Our target was a STAS/SEC14 domain-containing protein from Clostridium, and our binder was a minibinder of 64 residues.

The target sequence, which may be one domain of the protein: MKIQKKNNMSNYSMEVIGNKAILSSKGMFSKEDAENYIKDFVTFTRSNNTSSLILVIENAELKTSFPDVKPFYEKMSELYINSNFKKKYMLMPESAIAGMQIKKLDEKFFKEIKMISNINEAI

The starting binder: MEKTPEQKRFIELLEKIIRLGRNPEMRQEFRDLLREISGVDVSDEEKEKVVAEAEEAIKILRAQ

This is the structural model for those sequences.
């Protein structure tokens, strides 16, 4: 199963490749994009046996988001933390602004999701 | 062709980031703005990158 949504500003996908659930996010998310991402993540986790999968949140090309998306960072953090994936990894965005927004997440997030610099580290 | 109110407000925010970030006399205002946006303090080495990213984002949005 692969979910993908793309417009002229953002592109995200959710796909199982081998034993990994690869969640890729690129560009600048609007509020609508963030709302769609949340709905699609819930659908994706319900459609797959997540306990057998390694979650890889690939945010390297994620840019800054519109200001009204901040509540959705918090909601997505909760969804990632509470999901039943075997292991959870995130690639930090290259964008400084997006990276700062992620760094604002509480310590619970960083205890549950391991930050990596290369997808090969998601073992 | 017409930008949404959301896009217009975002462009205005990005312009403010650039204006404050390029003015050494507005250092505290720049820091306060970025704390409001991100919830954390921006380091000195990150300021230059933040301004450059704001400039790139405006360029992309205006090309729409």
């Amino acid at each position: 199963m692969k979910i993908q949504k793309k417009n002229n500003m953002s592109n995200y996908s959710m796909e199982v490749i081998g034993n990994k659930a690869i969640l890729s996010s690129k560009g600048m998310f609007s509020k609508e994009d963030a709302e769609n991402y949340i709905k699609d993540f819930v659908t994706f986790t319900r459609s797959n046996n997540t306990s057998s999968l390694i979650l890889v949140i690939e945010n390297a090309e994620l840019k800054t988001s519109f200001p009204d998306v901040k509540p959705f960072y918090e909601k997505m953090s909760e969804l990632y933390i509470n999901s039943n994936f075997k292991k959870k990894y995130m690639l930090m965005p290259e964008s400084a602004i997006a990276g700062m927004q992620i760094k604002k997440l509480d310590e619970k997030f960083f205890k549950e999701i391991k930050m990596i610099s290369n997808i090969n580290e998601a073992i | 062709m017409e930008k949404t109110p959301e896009q217009k407000r975002f462009i205005e925010l990005l312009e403010k980031i650039i204006r404050l970030g390029r003015n050494p006399e507005m250092r505290q205002e720049f820091r306060d703005l970025l704390r409001e946006i991100s919830g954390v303090d921006v380091s000195d080495e990150e300021k230059e990158k933040v301004v450059a990213e704001a400039e790139e984002a405006i360029k992309i949005l205006r090309a729409q």

The site combined loops and helices. The target's loops supplied N8, M9, G27, M28, S30, K63 through F66, E94 and S95, while its helices supplied P67, K70, A96, I97, M100, Q101, K103 and K104. All the structures and binding outcomes here were computed, and none was measured.

## Design 1

Carrying S38T+S43K, the binder was predicted to bind better than the starting design, which had no reliable placement on the target. T38, in the binder's second helix, rested against target M100 and Q101. K43, in a loop, made no lasting contact. Threonine adds a methyl group to serine, which plausibly suited the neighboring methionine, although we cannot divide the credit between the edits. Both were carried forward, and this became the current lead.

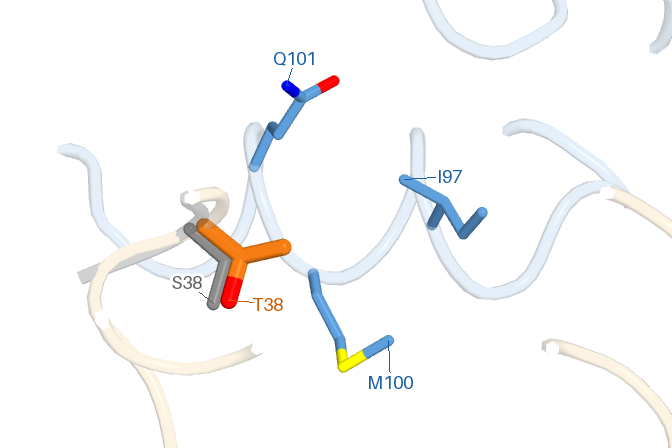
S38T beside target I97, M100 and Q101, with the old side chain in gray, the new one in orange and target residues in blue. These views use one predicted model apiece and draw its polar contacts as dashes; the text follows the consensus of the predictions, so the two can differ.

## Design 2

Judged against the current lead, E6F+Q7L greatly diminished predicted binding. Both positions lay in the first helix. E6 had hydrogen-bonded to the backbone of target K31, and both E6 and Q7 had touched target F66. Hydrophobic replacements might seem natural beside an aromatic ring, but the model could no longer place the binder with confidence, leaving no new contacts to inspect. We kept neither edit.

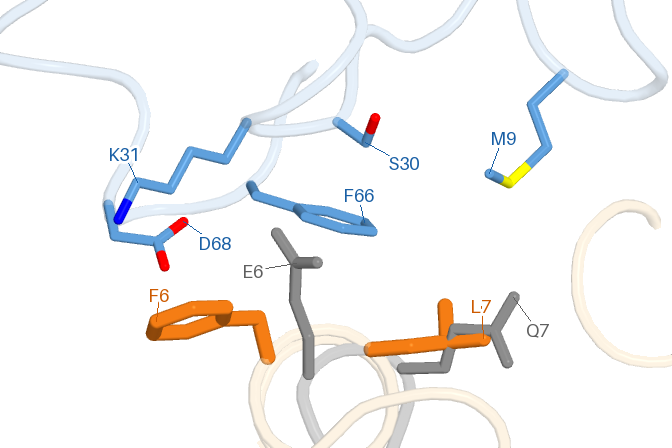
E6F+Q7L with target M9, S30, K31, F66 and D68.

## Design 3

In terms of predicted binding, E53D+A57E+L61I made the binder superior to the current lead. All three edits fell in the third helix. A57 had only grazed target M28, whereas E57 lay along M28 and K63 and hydrogen-bonded to T64 and S95. Glutamate seemed well suited here, with a hydrocarbon stem for packing and a tip that accepts hydrogen bonds.

The shorter D53 kept a hydrogen bond to the backbone of target A96 but gave up those to S95 and I97. I61 held on to target M28 and added M9. Elsewhere, binder E56 lost its salt bridge to target K63. Binder E6 gained a hydrogen bond to target S30, though it also came near the like-charged D33, and binder Q7 met target M9. All three edits entered the current lead.

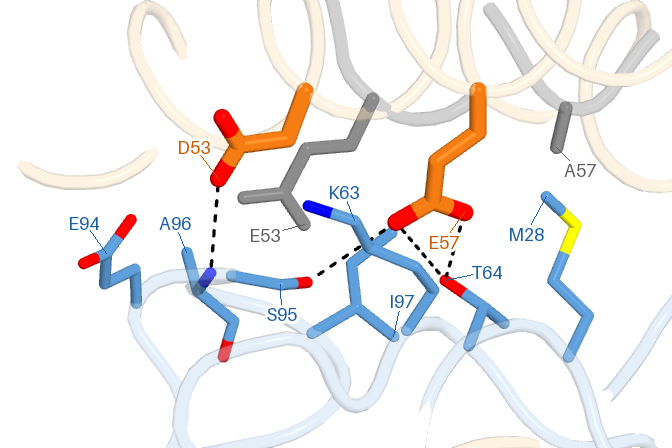
E53D+A57E with target M28, K63, T64 and E94 through I97.

## Design 4

With E46M+I61F, the binder was severely impaired in predicted binding relative to the current lead. In the third helix, E46 had leaned on target M100, and I61 on M9 and M28. Afterward, no dependable pose emerged. A rigid ring may have been too bulky at 61, or losing the charge at 46 may have mattered. The current lead stayed as it was.

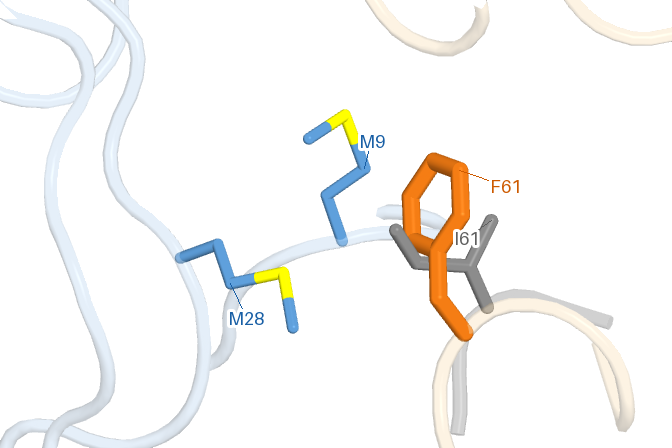
I61F with target M9 and M28.

## Design 5

Set against the current lead, Q7H+E57D+Q64A gave much weaker computed binding. H7 still touched target M9. At the binder's end, A64 still touched target N8 but lost the hydrogen bond to its backbone. D57 kept target M28 while losing K63 and the hydrogen bonds to T64 and S95, presumably because aspartate is one carbon shorter. Binder F10 also slipped off target M28. These edits were dropped.

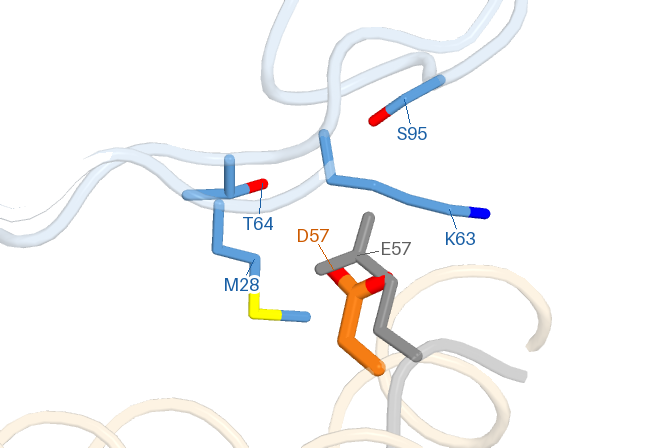
E57D with target M28, K63, T64 and S95.

## Design 6

R9L+E57D left the binder inferior to the current lead in predicted binding. In the first helix, L9 lay against target F66 as R9 had. This time D57 formed a salt bridge with target K63, but again missed T64 and S95, and binder E6 lost its hydrogen bond to target S30. The new charge pair apparently could not offset the other changes, and we kept neither edit.

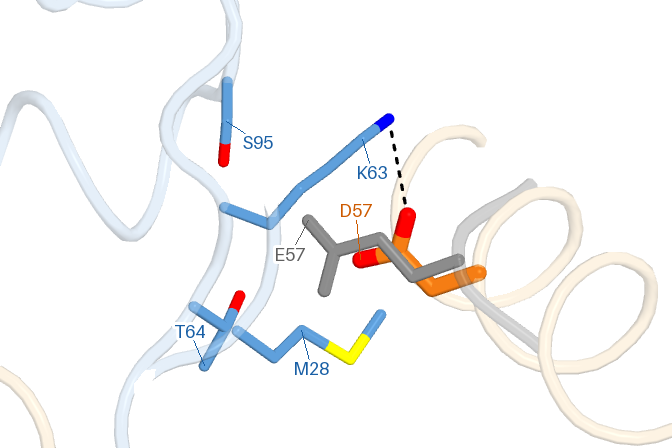
E57D with target M28, K63, T64 and S95.

## Design 7

Carrying L13M+E57V, the binder was essentially unchanged from the current lead in predicted binding. Position 13, in the first helix, had no steady contact before or after. V57 nestled against target M28 and T64, with no side-chain hydrogen bonds to offer.

So why was there no penalty? The pose shifted. Binder E6 left target S30 and the repulsive D33 for P67, while binder Q7 left target M9 to touch F66 and hydrogen-bond to D68. That rearrangement may have compensated, suggesting that glutamate at 57 was useful but replaceable. The current lead remained in place.

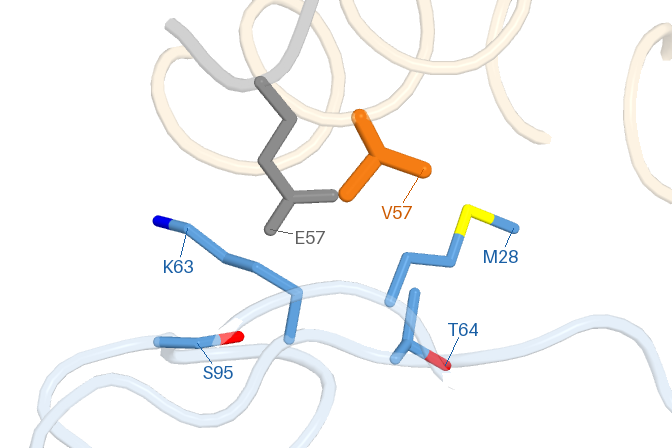
E57V with target M28, K63, T64 and S95.

## Design 8

Compared with the current lead, R9M+I17Q sharply reduced modelled binding. The local contacts in the first helix explained little: binder M9 still met target F66, and Q17 only brushed target I97, as I17 had. Farther away, binder T38 lost target Q101 and binder V40 lost target M100. A polar residue at 17 might have disturbed how the binder's helices fitted together, but that is conjecture. Neither edit was retained.

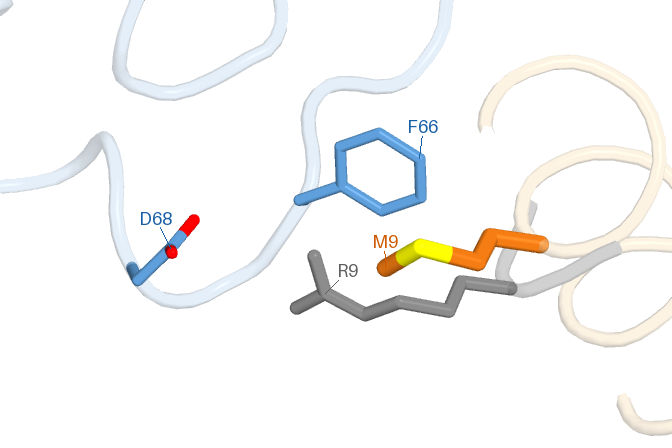
R9M with target F66 and D68.

## Design 9

F10M+V42A+E57G was expected to bind less well than the current lead. F10, in the first helix, had fitted among target M9, M28, S65 and F66, whereas M10 here reached only M28 and F66. In the binder's loop, A42 scarcely reached target M100, on which V42 had rested. G57 lost the hydrogen bonds and nearly all the packing of glutamate, and glycine also tends to destabilize helices. Binder D53 gained contacts with target S95 and A96, but trimming three side chains apparently cost more. We set these edits aside.

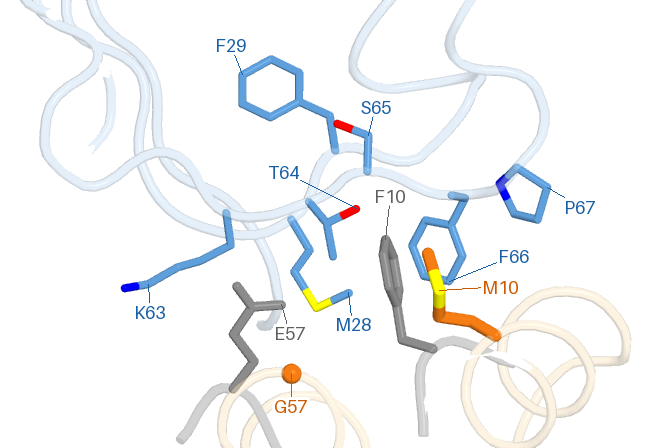
F10M+E57G with target M28, F29 and K63 through P67.

## Design 10

Bearing F10Y+Q64Y, the binder was heavily impaired in computed binding beside the current lead. Y10 kept target M9, M28 and F66, lost S65, and added hydrogen bonds to the backbone of M28 and F29. Y64 lost both the packing and the hydrogen bond to target N8. The contacts alone hardly explained so large a fall, though burying a hydroxyl can cost more than its new hydrogen bonds repay. Both edits were discarded.

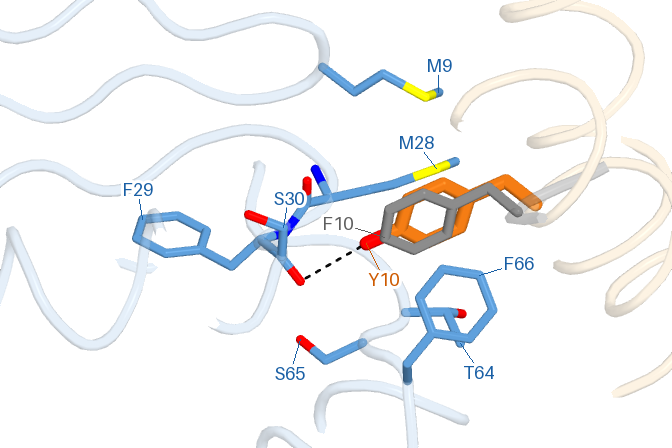
F10Y with target M9, M28, F29, S30, T64, S65 and F66.

## Design 11

Judged against the current lead, Q7T+F10P brought a large loss of predicted binding. T7 no longer reached target M9, and P10 kept M9 and F66 but lost M28 and S65. Binder E6 also let go of target S30. Proline cannot donate the backbone hydrogen bond that a helix needs, so it may have distorted the first helix while also filling less space. The current lead was unchanged.

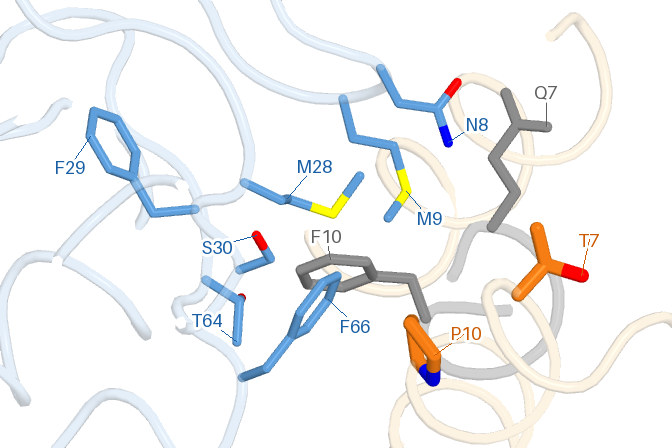
Q7T+F10P with target N8, M9, M28, F29, S30, T64 and F66.

## Design 12

For predicted binding, E46R+D53K made the binder far inferior to the current lead. E46 had touched target M100, and D53 had hydrogen-bonded to the backbone of target A96. With both charges reversed, the model found no convincing placement. Lysine cannot accept a hydrogen bond as aspartate does, and arginine at 46 may have been unwelcome near the target helix bearing K103 and K104. We kept neither.

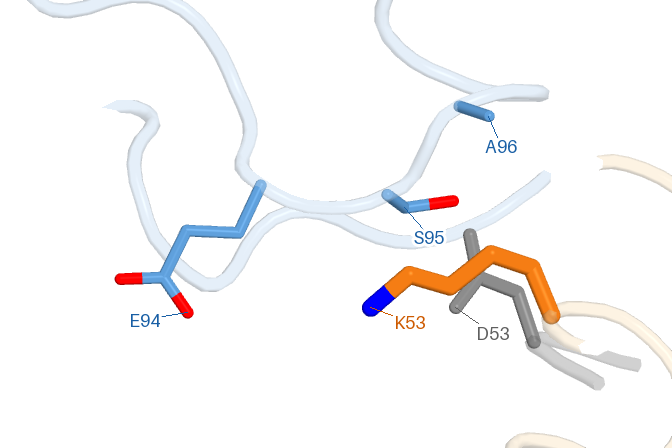
D53K with target E94, S95 and A96.

## Design 13

Carrying E6Q+I60W, the binder improved on the current lead in predicted binding. In the third helix, I60 had touched only target M28, while W60 spread across M9, G27, M28 and K63. A broad ring plausibly suited this surface, since glycine leaves room and methionine and lysine offer flexible stems to lie against.

Q6 gave up the hydrogen bond to target S30 and only skimmed M9 and S30, but it also removed a negative charge from beside target D33. Binder Q64 lost its hydrogen bond to target N8. Either edit could have driven the gain, and both joined the current lead.

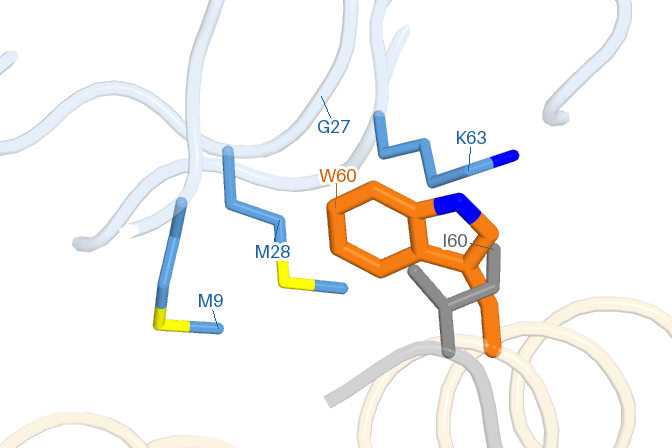
I60W with target M9, G27, M28 and K63.

## Design 14

Measured against the current lead, Q6L+F10M conferred much better predicted binding. Where Q6 had made only glancing contacts, L6 settled against target F66. M10 kept all the target partners of F10, namely M9, M28, S65 and F66, and added T64. Binder L13 moved from target F66 to P67.

Remember that F10M had also appeared in design 9, where it reached less of the target. Now it had V42 and E57 intact, with L6 and W60 present too. Its flexible chain may have fitted well only in the right company. Both edits went into the current lead.

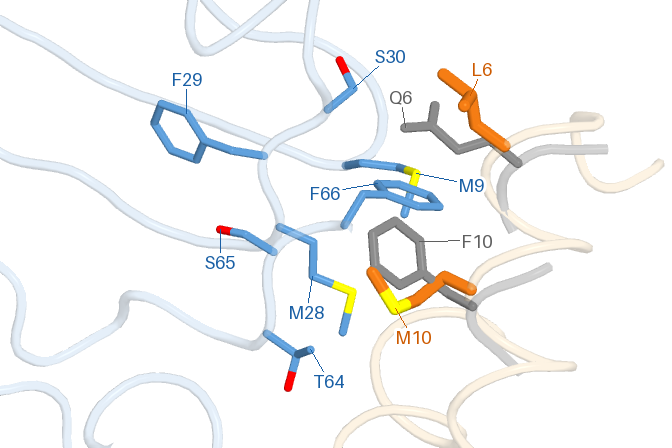
Q6L+F10M with target M9, M28, F29, S30, T64, S65 and F66.

## Design 15

In modelled binding, M10Q+V50I made the binder inferior to the current lead. Q10 kept target M28 and F66 and hydrogen-bonded to the backbone of T64, but lost M9 and S65. Binder R9 also left target F66. In the third helix, I50 touched target I97 and M100 just as V50 had. As with tyrosine, a polar group at 10 may have been a poor trade for hydrophobic fit, although crowding at 50 could have contributed. Neither edit was kept.

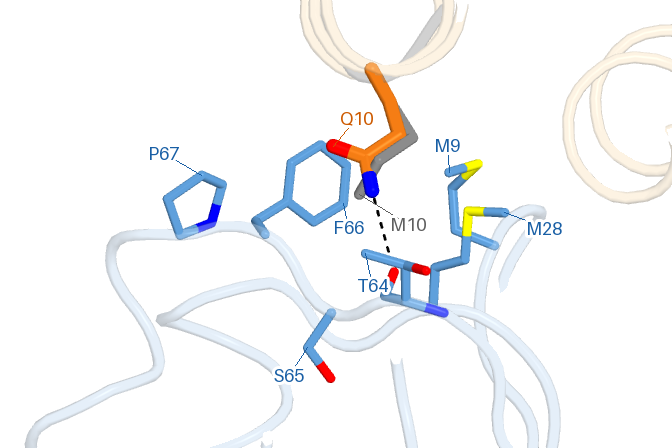
M10Q with target M9, M28 and T64 through P67.

## Design 16

With L34N+I61E, the binder was greatly impaired in predicted binding relative to the current lead. In the second helix, L34 had just brushed target M100, and N34 made no steady contact. E61 still touched target M28, as I61 had. Such modest contact changes did not explain the loss. Possibly a charge sat poorly against methionine, or asparagine weakened the binder's own core. Both edits were dropped.

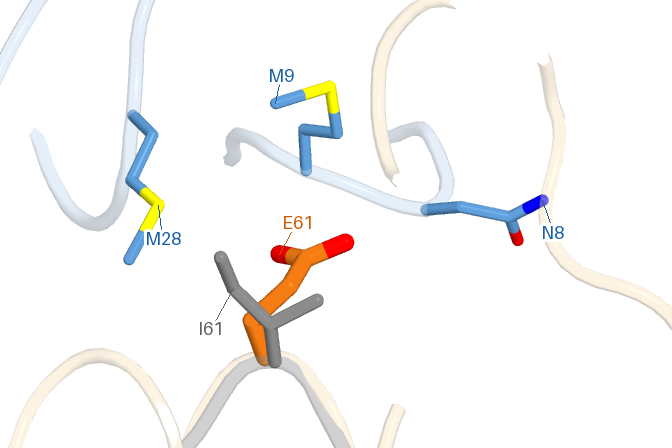
I61E with target N8, M9 and M28.

## What the predictions favored

Design 14 was the best overall, with a confidently modelled interface and far better predicted binding than the start. It carried E6L+F10M+S38T+S43K+E53D+A57E+I60W+L61I.

Its sequence: MEKTPLQKRMIELLEKIIRLGRNPEMRQEFRDLLREITGVDVKDEEKEKVVADAEEEIKWIRAQ

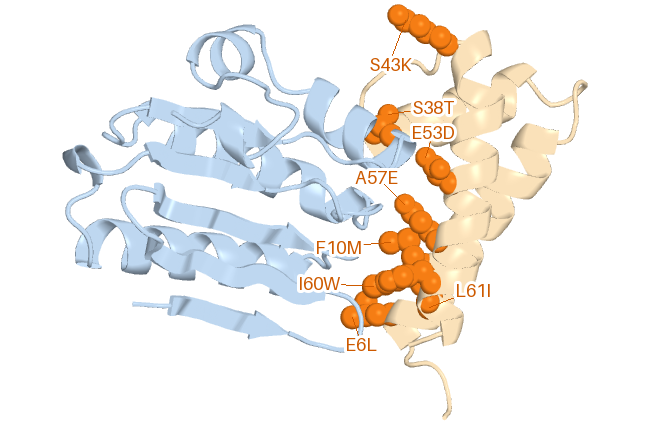
The whole final complex, with the target in pale blue, the binder in pale orange and side chains that differ from the start as orange spheres.

Every design changed several positions at once, so these preferences are inferences. The predictions favored hydrophobic cover over the target's M9, M28 and F66. On the binder, that meant leucine at 6, flexible methionine at 10, broad tryptophan at 60 and isoleucine at 61, flanked by Q7, R9 and L13. Around the target's I97, M100 and Q101, they favored modest branched side chains at binder T38, V40, V42 and V50, along with the stem of E46.

Between those patches, the favored binder offered hydrogen bonds: K49 to the backbone of target E94, D53 to the backbone of A96, and E57 to T64 and S95. Valine was tolerated at 57 with a shifted pose, while aspartate and glycine appeared only in designs predicted to bind worse.

The predictions argued against proline or polar groups at binder position 10, phenylalanine or glutamate at 61, reversing the charges at 46 and 53 together, and polar replacements for I17 or L34. Above all, they favored a close hydrophobic fit to this target, and an extra hydrogen bond or salt bridge did not by itself make a design better.